# Interface substitutions in an antibody Fv modelled against a bacterial cupin

Target, a bacterial cupin type-2 domain-containing protein: MQFSCQEVNHCMIHFNDSERPFKEGDCGPKYLGSDSHSEWGVLVLKPGQGSRLYGRHFHKVVAETFYILEGSVHFWIEGKEFEGRVGDIVTVEPHEKHWLENRGDGDFRAVFIKVPFDPTDRHPF

Starting Fv: VH: EVQLVESGGGLVQPGGSLRLSCAASGFTLGDDYMHWVRQAPGKGLEWVAATNVQSFMKTYADSVKGRFTISADTSKNTAYLQMNSLRAEDTAVYYCARWENPDDGIKFYWGQGTLVTVSS VL: DIQMTQSPSSLSASVGDRVTITCRASQSITYSVAWYQQKPGKAPKLLIYSADDRQSGVPSRFSGSRSGTDFTLTISSLQPEDFATYYCQQLGFPQTFGQGTKVEIK

Numbering runs sequentially along each chain. What follows describes computed structures and predicted changes in binding, not measurements.

The site comprises target strand residues around Ser34 and loops bearing Arg20 to Lys23, Lys60 and Val61, and Pro116 to His123. In the starting model, the heavy chain covers the strand and the Lys23 loop, the light chain meets the Lys60 loop, and both reach the Pro116 loop. Each round is compared with the working design, the best so far.

## CDR-H3 and CDR-H1

Round 1 tests heavy W99H, replacing a CDR-H3 tryptophan that lies against target Pro119 and Thr120. Predicted affinity falls. The variant cannot be placed reliably, so its contacts are unknown, but the smaller, more polar ring may cover this loop less well.

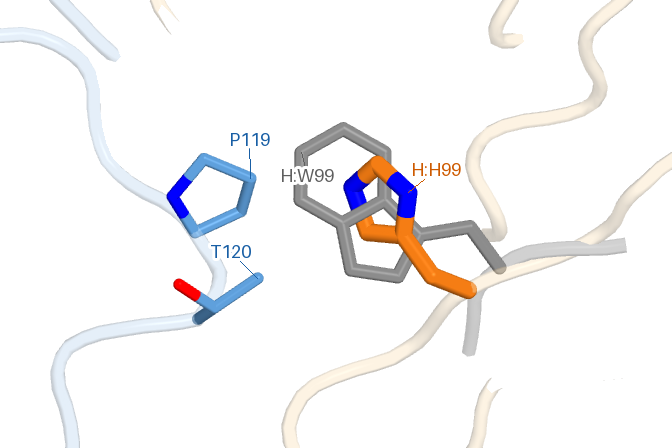
Heavy W99H beside target Pro119 and Thr120, with the old side chain gray, the new one orange and target residues blue. Dashes in these pictures mark polar contacts in a single prediction; only those that persist from model to model count as bonds in the text.

In round 2, heavy W99T removes the same indole from target Pro119 and Thr120. Predicted affinity is far lower, and tryptophan stays. Again the pose is uncertain. The greater loss with threonine suggests that a large, flat side chain matters here.

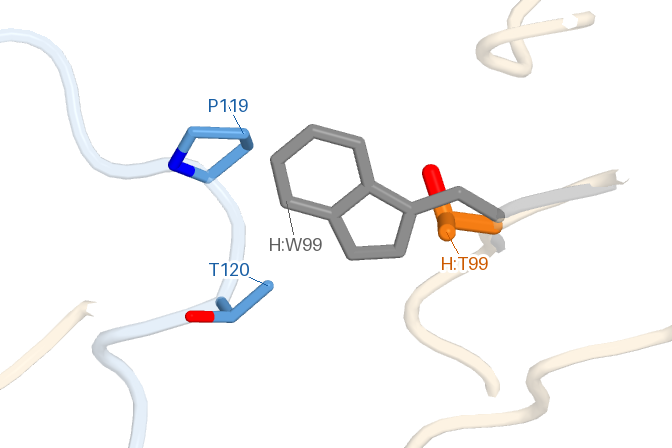
Heavy W99T, laid onto the earlier design's pose, with target Pro119 and Thr120.

Round 3 introduces heavy D31F in CDR-H1, where aspartate forms a salt bridge with target Lys23. Predicted affinity rises, and the substitution joins the working design. The phenyl ring rests on target Pro21, Phe22 and Lys23, while heavy Gln54 loses its contacts with target Pro21. Burying nonpolar surface plausibly outweighs the lost ion pair.

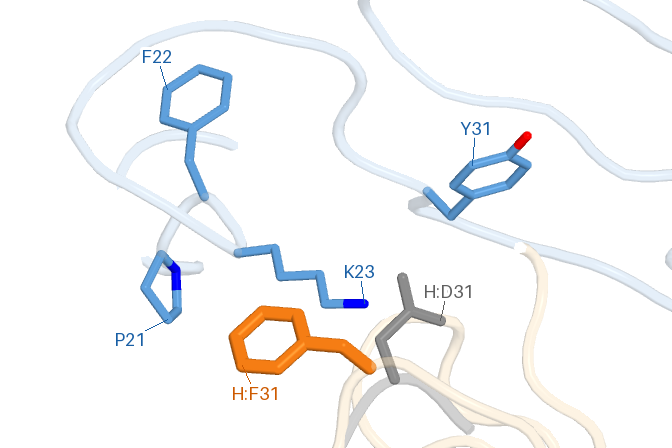
Heavy D31F with target Pro21, Phe22, Lys23 and Tyr31.

Round 4 makes heavy G30Y at the adjacent glycine, which has no persistent target contact. The variant is a better predicted binder and is carried forward. Tyrosine lies against target Arg20 and Pro21, probably helping by covering more of the same loop.

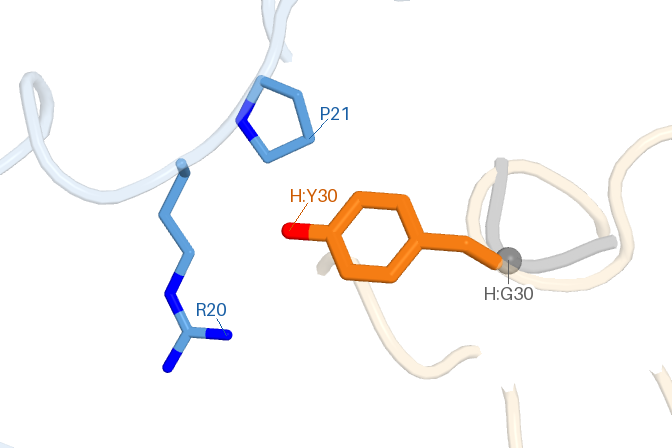
Heavy G30Y with target Arg20 and Pro21.

## The target's Ser34 strand and Pro116 loop

Heavy S55G, in round 5, replaces a CDR-H2 serine that contacts target Gly33 and hydrogen-bonds to target Ser34. It is strongly disfavored by the calculation and is dropped. No dependable pose emerges, but loss of the hydroxyl and a more flexible backbone are both possible causes.

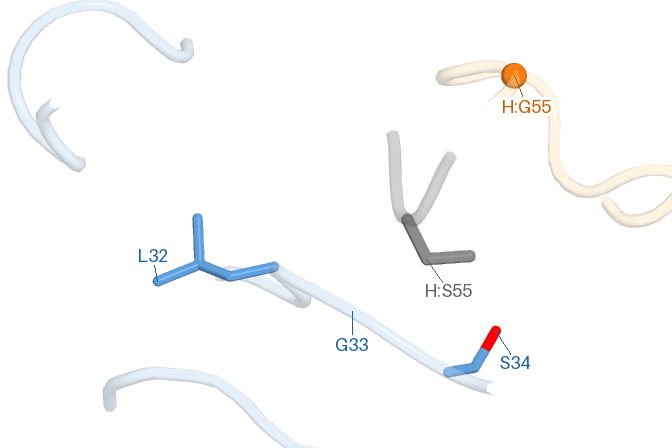
Heavy S55G, laid onto the earlier design's pose, with target Leu32, Gly33 and Ser34.

Round 6 applies heavy W99H to the current working design, whose tryptophan contacts target Thr120. Predicted affinity is lower, so tryptophan remains. Histidine reaches both target Pro119 and Thr120, while heavy Met57 loses contact with target Asp35. The local contacts do not explain the loss; the indole's bulk may support the surrounding binder loops.

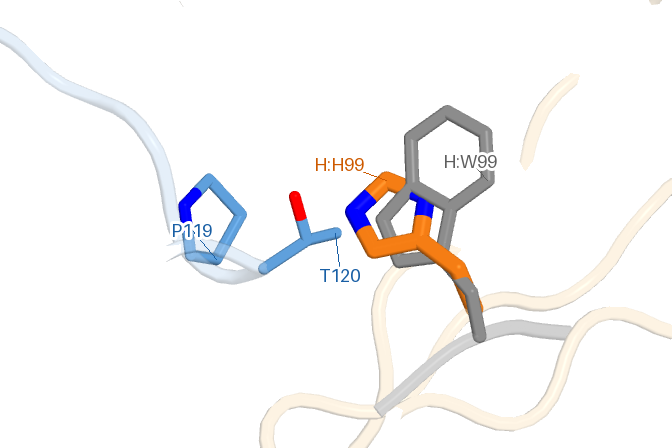
Heavy W99H with target Pro119 and Thr120.

Round 7 examines heavy M57L, at a CDR-H2 methionine resting on target Asp35 and Phe117. Predicted affinity is essentially unchanged, and methionine is kept. Leucine only grazes target Ser34 and Phe117, suggesting that methionine's closer fit contributes little.

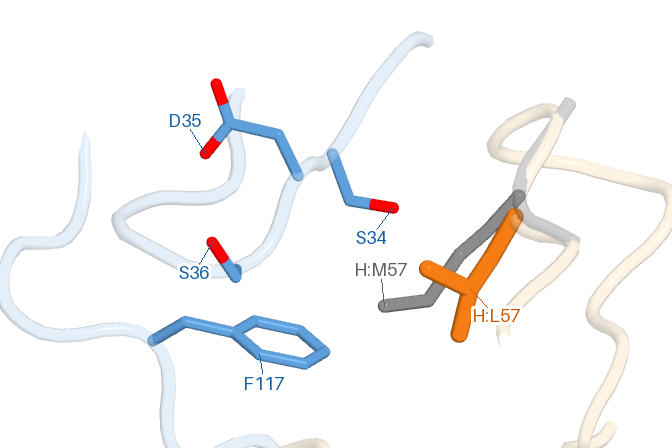
Heavy M57L with target Ser34, Asp35, Ser36 and Phe117.

## Around the target's basic loop residues

Round 8 moves to CDR-L1 with light Y31W. The tyrosine makes only glancing contact with target Ser36 and Pro116 to Asp118. The calculation favors neither residue, and tyrosine stays. Tryptophan settles against target Lys60 and Val61, but losses elsewhere, including the backbone hydrogen bond from light Ser32 to target Asp118, may offset this.

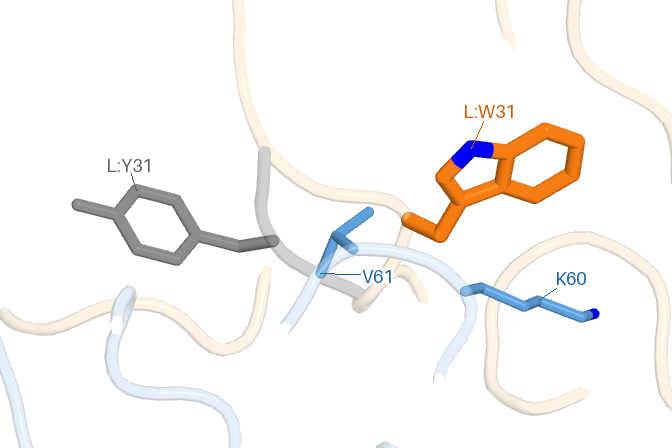
Light Y31W, with the old binder laid onto the new pose, beside target Lys60 and Val61.

In round 9, heavy D103Q neutralizes a CDR-H3 aspartate that forms a salt bridge with target Arg122. Predicted affinity holds level, leaving the working design as it is. Glutamine lies against that arginine and hydrogen-bonds to it through both backbone and side chain, apparently compensating for the missing charge.

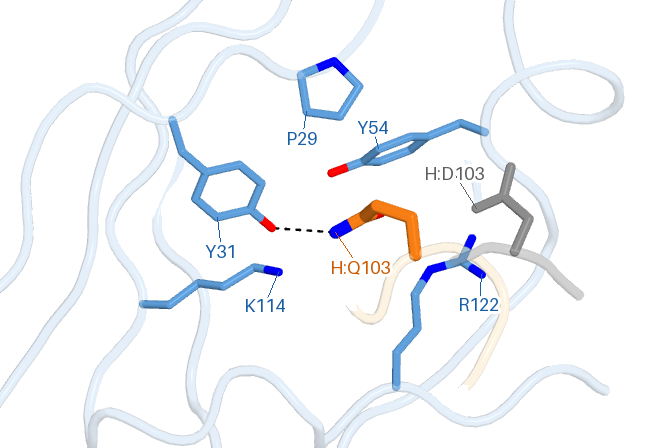
Heavy D103Q, with the old binder laid onto the new pose, among target Pro29, Tyr31, Tyr54, Lys114 and Arg122.

Round 10, heavy Y30F, removes the hydroxyl from the ring covering target Arg20 and Pro21. The variant is a comparable predicted binder and is not adopted. Phenylalanine keeps both contacts, which points to the ring as the useful feature.

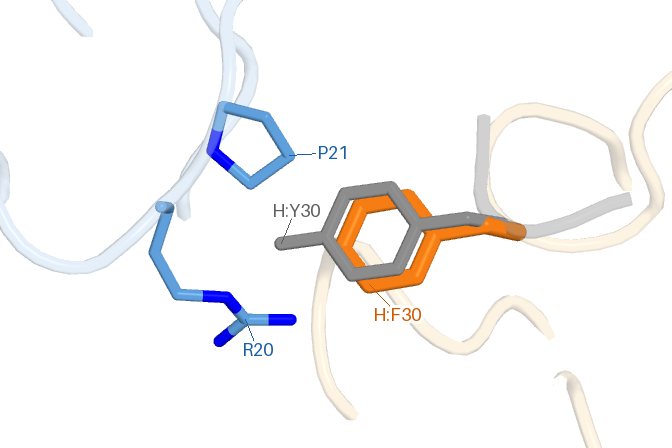
Heavy Y30F with target Arg20 and Pro21.

## CDR-L3, CDR-H2 and CDR-L1

Round 11 tests light L91M, at a CDR-L3 leucine touching target Thr120. There is no appreciable change in predicted affinity, and leucine is retained. Methionine scarcely reaches the threonine, so this contact seems to carry little weight.

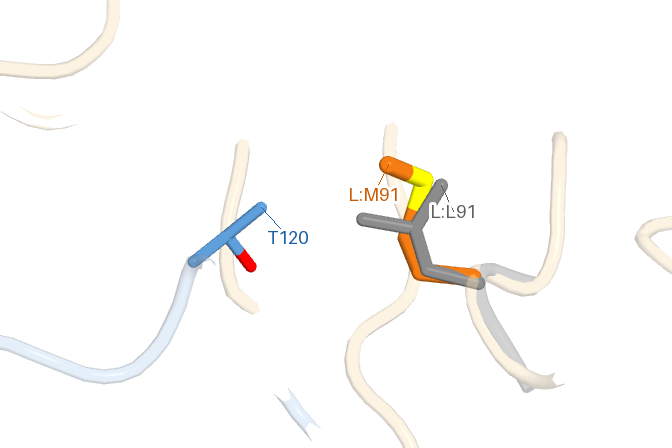
Light L91M with target Thr120.

In round 12, light G92F replaces the neighboring glycine, which makes no consistent contact with the target. Predicted affinity rises sharply, and the variant becomes the working design. The ring sits on target Val61 and Pro116, likely burying a hydrophobic patch that glycine cannot cover. Other contacts shift too: light Tyr31 gains target Lys60 and His95, and heavy Pro102 gains target Arg122, while light Leu91 leaves target Thr120 and heavy Phe31 leaves target Pro21.

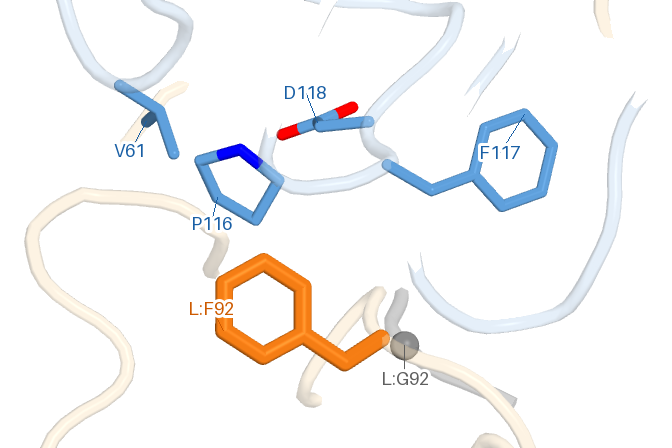
Light G92F with target Val61, Pro116, Phe117 and Asp118.

Round 13 makes heavy S55G in this background, where serine fits against target Gly33 and Ser34 and forms both side-chain and backbone hydrogen bonds with the latter. The variant is a far poorer predicted binder, and serine stays. Glycine has no lasting target contact, and heavy Tyr33 also loses its hydrogen bond to target Ser34. Serine thus appears to anchor a wider polar network on the strand.

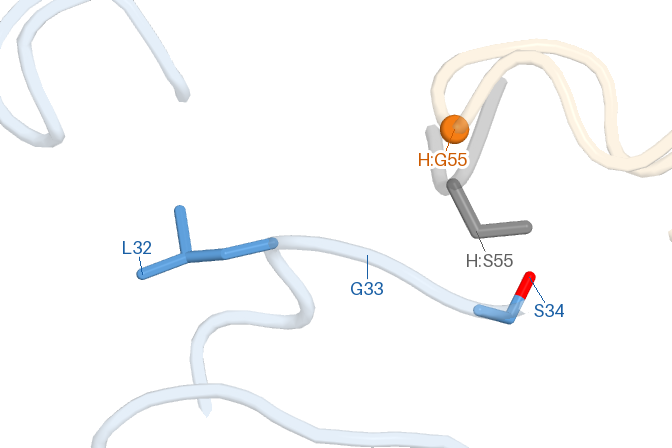
Heavy S55G with target Leu32, Gly33 and Ser34.

Round 14 introduces light T30G, at a CDR-L1 threonine that only brushes target Val61. Predicted affinity stays about the same, and threonine is kept. Glycine makes the same marginal contact, consistent with a dispensable side chain. The hydrogen bond from heavy Tyr33 to target Ser34 disappears here too, so its loss alone is unlikely to explain round 13.

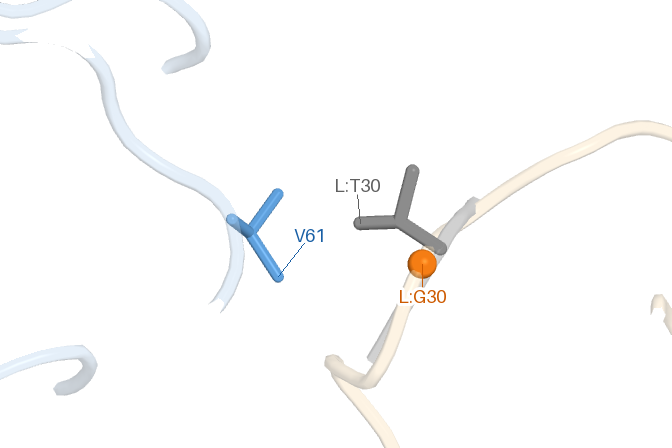
Light T30G with target Val61.

## The whole interface

The best design carries heavy G30Y/D31F and light G92F, and its predicted affinity is far higher than that of the starting Fv.

Final Fv: VH: EVQLVESGGGLVQPGGSLRLSCAASGFTLYFDYMHWVRQAPGKGLEWVAATNVQSFMKTYADSVKGRFTISADTSKNTAYLQMNSLRAEDTAVYYCARWENPDDGIKFYWGQGTLVTVSS VL: DIQMTQSPSSLSASVGDRVTITCRASQSITYSVAWYQQKPGKAPKLLIYSADDRQSGVPSRFSGSRSGTDFTLTISSLQPEDFATYYCQQLFFPQTFGQGTKVEIK

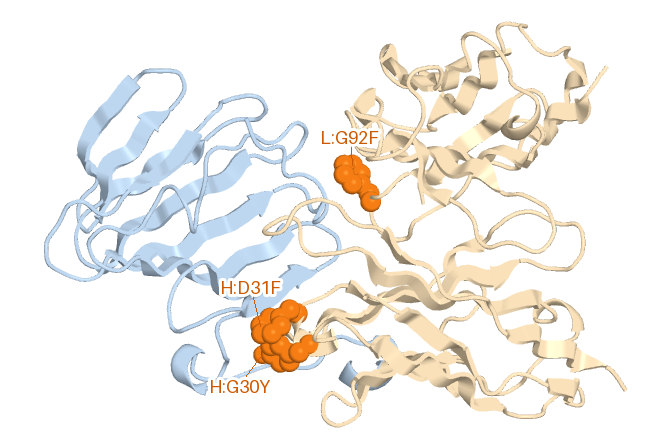
The final complex, with the target pale blue, the binder pale orange and side chains that differ from the start shown as orange spheres.

The predictions favor aromatic rings on the target's loops. Heavy positions 30 (tyrosine or phenylalanine) and 31 (phenylalanine) cover target Arg20 to Lys23, and light Phe92, the largest predicted gain, covers target Val61 and Pro116. They also favor keeping the hydrogen-bonding heavy Ser55 at target Ser34, and the bulky heavy Trp99, although the latter is not among the final model's direct contacts. Glycine at heavy 55 and histidine or threonine at heavy 99 are the substitutions to avoid.

Heavy 57 and 103 and light 30, 31 and 91 each tolerate the one alternative tried, without predicted benefit. The model also places heavy Phe56 on target Ile13, Phe15 and Arg20, light Phe93 on target Phe117, and light Asp52 and Asp53 in salt bridges with target Lys60, but no round tests their contribution.